# Nanobody design against Staphylococcus O-succinylbenzoic acid-CoA ligase

Target sequence: MVGENIYPYQIESIAKQYTTIEDALCIGIKDDVWGEVPCLYYVAQEEIQELDLKDYLEQHLAKYKVPKVYRRVQALPYTSTGKLQRNQFKS

Starting nanobody (both chains numbered sequentially): EVQLVESGGGLVQAGGSLRLSCVASGISIEYAILAWYRQPPGNERDWVATIILDVTVYADSVKGRFTVSRDNAKNTLYLQMNSLEPEDTATYYCWDYQTGIWGQGTLVTVSS

A model of the two together, with the target as the first chain:
Amino acid sequence: MVGENIYPYQIESIAKQYTTIEDALCIGIKDDVWGEVPCLYYVAQEEIQELDLKDYLEQHLAKYKVPKVYRRVQALPYTSTGKLQRNQFKS
Amino acid sequence: EVQLVESGGGLVQAGGSLRLSCVASGISIEYAILAWYRQPPGNERDWVATIILDVTVYADSVKGRFTVSRDNAKNTLYLQMNSLEPEDTATYYCWDYQTGIWGQGTLVTVSS
């Protein structure tokens, strides 16, 4: 995994356009077939059915960019400077 | 029911080390966003570190001395604390971003 990966920002941007999503964070995980696949964490007041969110994202993203993992969270971990605590990858 | 249970706290001399554990039940920690916080006596809770997948971020005050890790098979989050100083004295809590659940805390006392 290397530092500049525009796919996370694209996925996050499109996810935030879903009406009930307030914020989103996309992180890659290791995958035996693809090398790395996206995981989507999102902030919403209620859980979104995974199939609904996946179908939405498939309409706007190439198939390999569609996240395989979906997790609702109450908040995202921002730094003191207001940026997400997104690290340069590490294995 | 979701629970987080911290353990491993105790009395240690300055310069010493401790490893704290946070055992989760009712949730899987594999994809969780988890954090360590600490509350010094008479003060508010302070953020210590956050882990999401293989990404870890630390407060400046603990960088280089504390390390967070997790063991998915044991559903347990760890905080390895080295080079402890008296100002590290606090009750240490783990916290889950998904549920908003706090653990009950484990007290660490660092004596000079």

All structures and binding effects here were computed, not measured.

## Round 1: Y31S

The binder's Y31, in CDR1, lay against target V69 and made a backbone hydrogen bond to target Y41. Replacing it with serine caused a large predicted loss, and the starting design remained the running best. The variant could not be placed reliably. Serine probably offered too little surface to replace the aromatic ring.

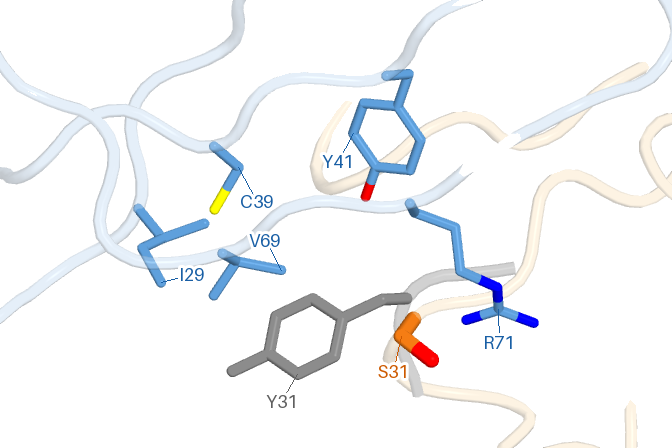
Y31S overlaid on the earlier pose near target Y41 and V69, with the old side chain gray, the new one orange and target residues blue. These views use one predicted model apiece and draw its polar contacts as dashes; only those that persist from model to model count as bonds in the text.

## Round 2: V55E, Y97R, T99R

V55, in CDR2, grazed target Q85 and R86. In CDR3, Y97 covered target A75, L76 and P77, and both Y97 and T99 made backbone hydrogen bonds to target Q74. Predicted binding was much weaker, and the substitutions were dropped. No dependable pose emerged. Charge may have suited Y97's nonpolar patch poorly, but the three effects could not be separated.

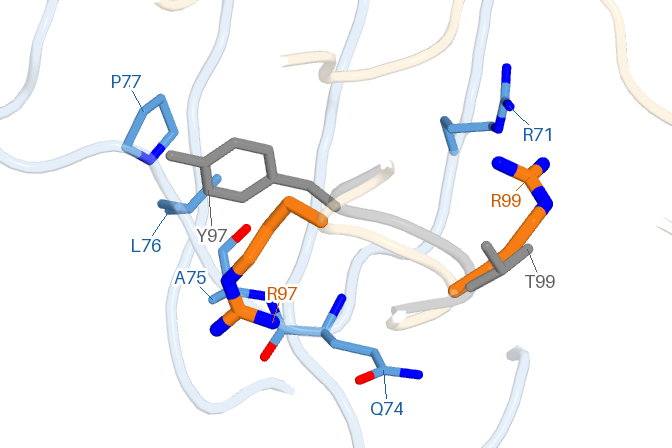
Y97R and T99R overlaid on the earlier pose beside target Q74 to P77.

## Round 3: Q98A

Q98, in CDR3, made a backbone hydrogen bond to target Q74. Alanine was predicted to improve binding and entered the running best. A98 nestled against target V73, although the hydrogen bond and Y97's contact with target A75 disappeared. A methyl group plausibly suited the neighboring valine better than a long polar chain.

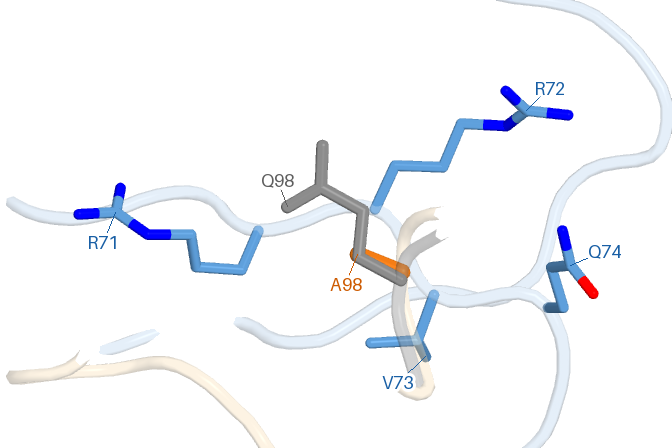
Q98A beside target R72, V73 and Q74.

## Round 4: V55L, V57N, Y58S

In the running best, CDR2 residues V55 and V57 touched target F89 and T79, respectively, while Y58 had no lasting contact. Predicted affinity was higher, and all three substitutions were carried forward.

L55 reached target I27, N57 lay against target Q85 and hydrogen-bonded to it, and S58 stayed clear. Y97 also regained target A75. Leucine's longer reach and asparagine's amide were both plausible contributors, though this round isolated neither.

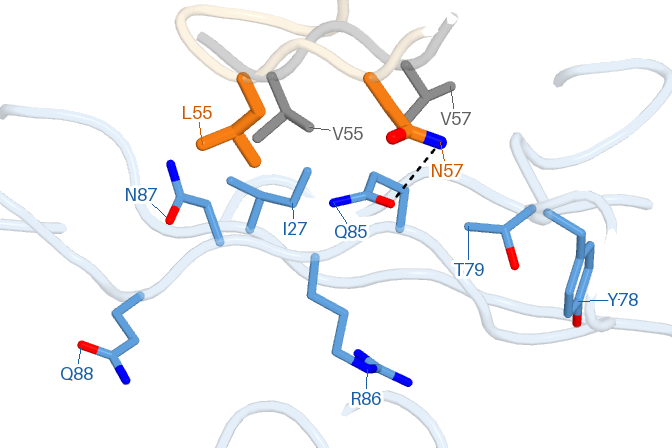
V55L and V57N with target I27, T79 and Q85.

## Round 5: L53N, A98L

L53, in CDR2, rested on target I27 and I29, and A98 on target V73. The pair was predicted to impair binding and was not kept. N53 retained only target I29, while L98 still met V73. Elsewhere, binder W47 and T50 gained contacts with target Q85, but I33 lost target V73 and T99 lost its bond to target Q74. The larger leucine may have nudged CDR3 aside, although L53N could also have contributed.

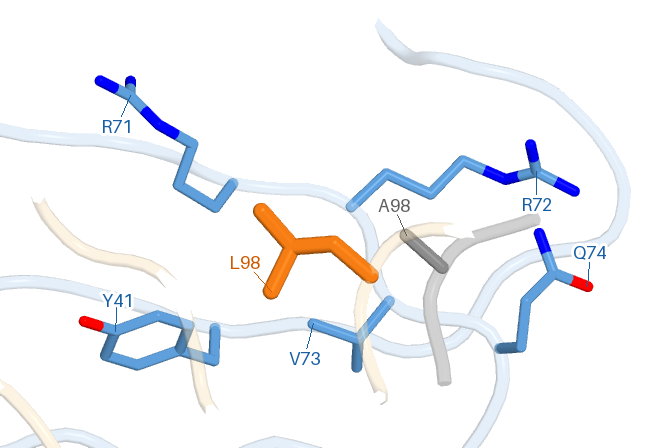
A98L near target V73 and Q74.

## Round 6: Y97F

Y97 spanned target V73, A75, L76 and P77, with a backbone-to-backbone hydrogen bond to target Q74. Removing its hydroxyl was predicted to be harmless but brought no gain, so tyrosine stayed. F97 preserved all of these contacts except V73, and binder L55 picked up target R86. The ring and backbone apparently did most of the work.

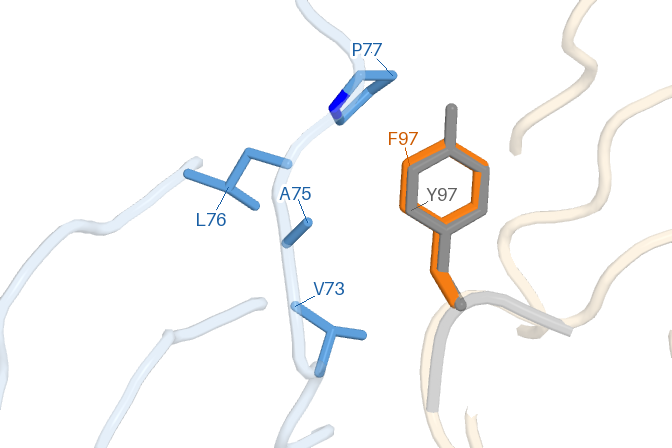
Y97F against target V73, A75, L76 and P77.

## Round 7: I33L, T50F, A98F

I33, in CDR1, contacted target Y41, V73 and P77. T50, in CDR2, brushed target P77, and A98 met target V73. The combination gave a large predicted loss and was discarded. With the pose uncertain, new contacts could not be read. Two added rings may have crowded the interface, but no single substitution could be blamed.

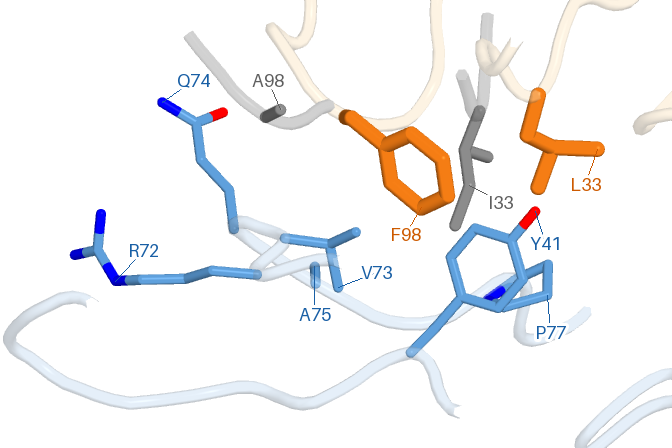
I33L and A98F among target Y41, V73 and P77.

## Round 8: A98T

The methyl group of A98 sat against target V73. Predicted affinity was lower with threonine, so alanine remained. T98 only skimmed target R72, V73 and Q74. As in round 5, binder I33 lost target V73 while W47 and T50 engaged target Q85. Since alanine also outperformed glutamine, this spot appeared to prefer a small nonpolar side chain.

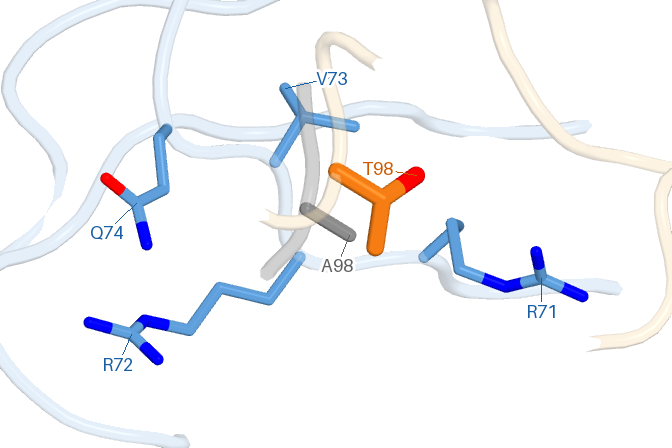
A98T beside target R72, V73 and Q74.

## Round 9: L53G, D54S

L53 leaned on target I27 and I29, whereas its CDR2 neighbor D54 had no persistent partner. Predicted binding was stronger, and both substitutions joined the running best.

The new residues made little contact themselves: G53 was just within reach of target I29, and S54 of target K90 and S91. However, binder W47, T50 and L55 gained target Q85, F89 and S91, respectively, while I33 lost target V73. Glycine's flexibility or the removal of a charge may have let CDR2 settle against the target's C-terminal stretch.

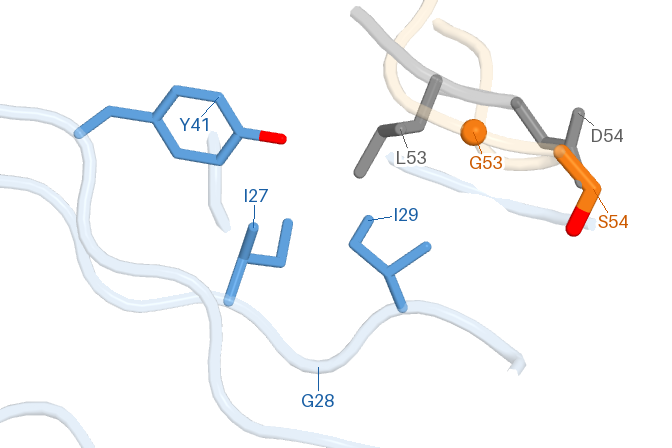
L53G and D54S near target I27, G28 and I29.

## Round 10: Y31V, Y97R

Y31 now lay across target I29, C39 and V69, with its backbone bond to target Y41. Y97 covered target V73 and A75 to P77 and bonded to target Q74. Changing both was predicted to be very harmful, and the tyrosines were retained. The complex had no trustworthy model, probably because two largely nonpolar patches lost their covering rings at once.

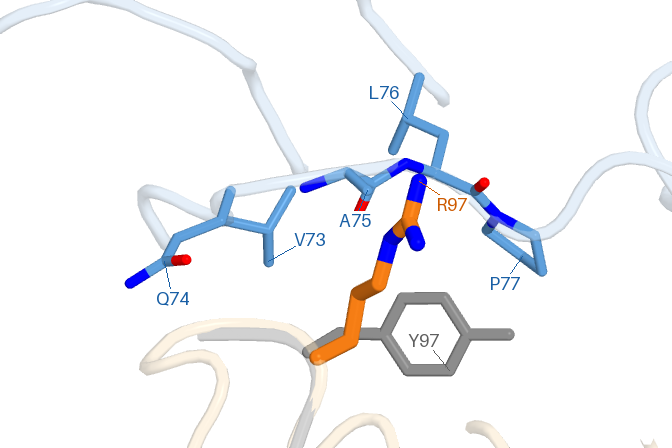
Y97R overlaid on the earlier pose along target V73 to P77.

## Round 11: Y31M, S54K

Y31 bridged target I29, C39 and V69, while S54 lightly touched target K90 and S91. Predicted affinity was far lower, leaving the running best unchanged. M31 kept target I29 and the backbone bond to target Y41 but lost C39 and V69. K54 made only glancing contact with target D32, K90 and S91. Methionine seemed too narrow to replace the ring, and lysine near target K90 may have added repulsion.

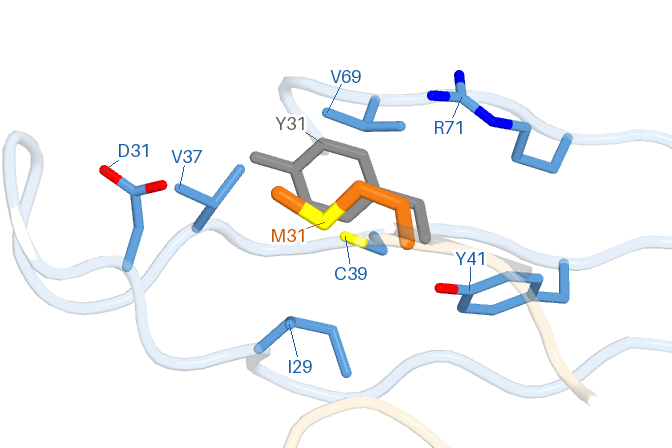
Y31M with target I29, C39, Y41 and V69.

## Round 12: I33V, I52S, T56R

I33 touched target Y41 and P77. In CDR2, I52 sat among target I27, I29, Y41 and F89, and T56 shared a backbone hydrogen bond with target K90. These substitutions were predicted to impair binding severely and were rejected. No credible pose was obtained. Shrinking both isoleucines likely left the hydrophobic center underfilled, though the arginine may also have mattered.

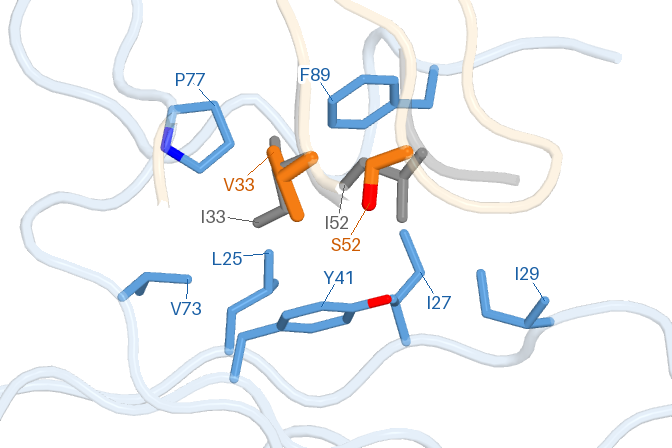
I52S and I33V overlaid on the earlier pose among target I27, I29, Y41, P77 and F89.

## Round 13: S54R, L55P

S54 sat at the edge of target K90 and S91, and L55 contacted target I27, F89 and S91. A large predicted loss followed, and neither substitution was kept.

The binder shifted, with R54 forming a salt bridge to target E36 and P55 meeting target N87. Binder T50 and I52 exchanged target F89 for P77, I52 also reached target L25, and T56 lost its bond to target K90. Proline may have distorted the loop, or arginine may have drawn it away.

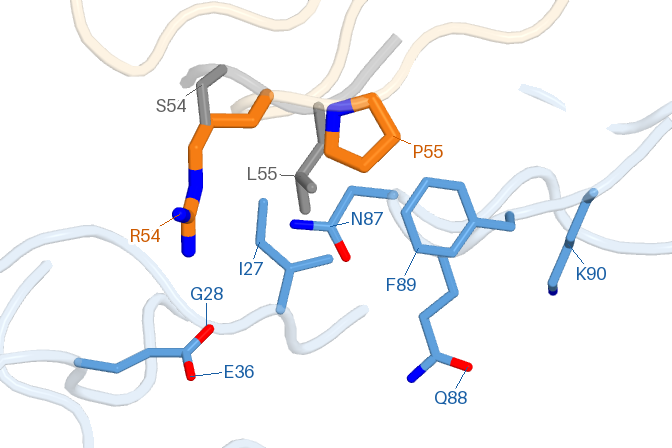
S54R and L55P with target I27, E36, N87 and F89.

## Round 14: L55V

L55 linked target I27 with F89 and S91. With valine restored here, predicted binding was weaker, so leucine stayed. V55 touched target N87 instead. Binder T50 and I52 both lost target F89, and T50 replaced W47 against target Q85. Leucine's extra length probably held the cluster around F89 together, supporting a role for it in round 4.

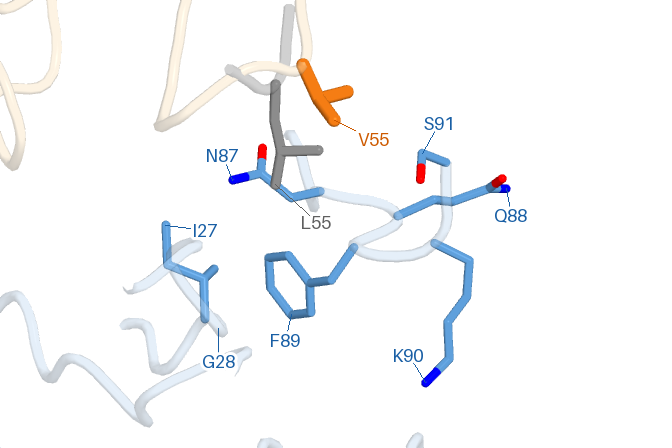
L55V near target I27, N87, F89 and S91.

## Round 15: Y31E, Y97F

Y31 covered target I29, C39 and V69, and Y97 lined the target stretch from V73 to P77. The pair was predicted to be harmful and was not adopted.

F97 kept every contact, whereas E31 traded its nonpolar contacts and backbone bond for a salt bridge to target R71. Binder D46, W47 and T50 gained target S80, T79 and Q85, respectively, and T99 lost its bond to target Q74. Because Y97F alone had been neutral earlier, Y31E was the likelier cause.

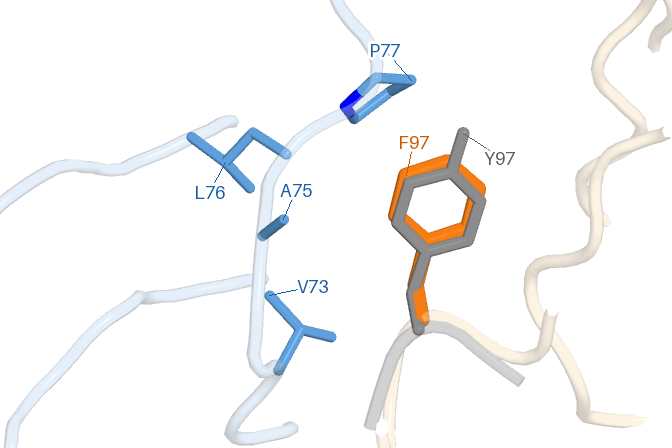
Y97F beside target V73, A75, L76 and P77.

## Round 16: T50W

T50 rested against target F89. Tryptophan was predicted to impair binding greatly, and threonine was retained. The variant's position on the target was unresolved. The indole was probably too large for this space, consistent with the result for the combination containing T50F.

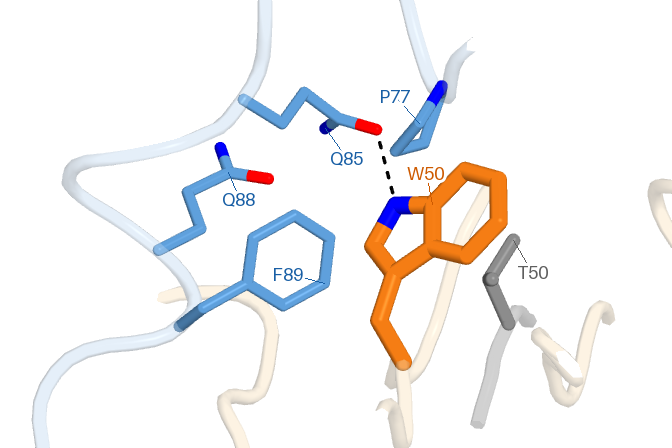
T50W near target P77, Q85, Q88 and F89.

## What the target wants from a binder

The best design came from round 9 and carried L53G, D54S, V55L, V57N, Y58S and Q98A. Its predicted binding was far stronger than the starting design's, and its interface was modelled with confidence.

Final sequence: EVQLVESGGGLVQAGGSLRLSCVASGISIEYAILAWYRQPPGNERDWVATIIGSLTNSADSVKGRFTVSRDNAKNTLYLQMNSLEPEDTATYYCWDYATGIWGQGTLVTVSS

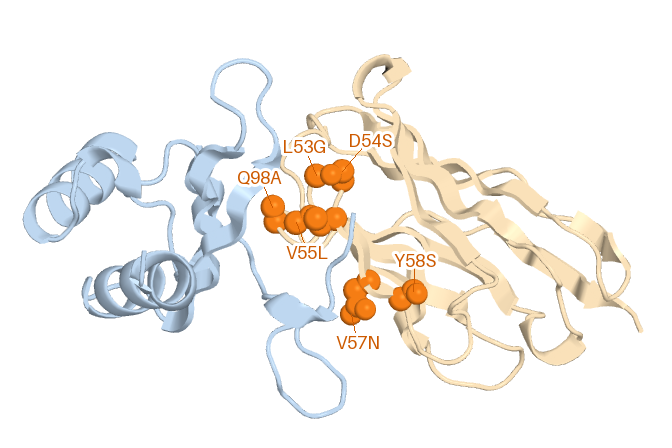
The final complex, with the target pale blue, the binder pale orange and side chains that differ from the start shown as orange spheres.

The predictions favored an aromatic ring at each of two binder positions: Y31 over target I29, C39 and V69, and tyrosine or phenylalanine at 97 over target V73 and A75 to P77. Between them, aliphatic I33, I52 and L55 covered the surface formed by target I27, I29, Y41, P77 and F89, with leucine preferred to valine at 55.

Small side chains were favored at binder positions 50 and 98, and as a pair at 53 and 54. Polar contacts completed the modelled interface: binder N57 bonded to target Q85, which framework W47 also touched, and backbone hydrogen bonds joined Y31 to target Y41, T56 to target K90, and Y97 and T99 to target Q74.

The predictions argued against giving up either ring, shortening the central aliphatic residues or adding bulk at 50 or 98. Every variant that introduced a charge had lower predicted affinity, even with a new salt bridge, although each also carried other substitutions.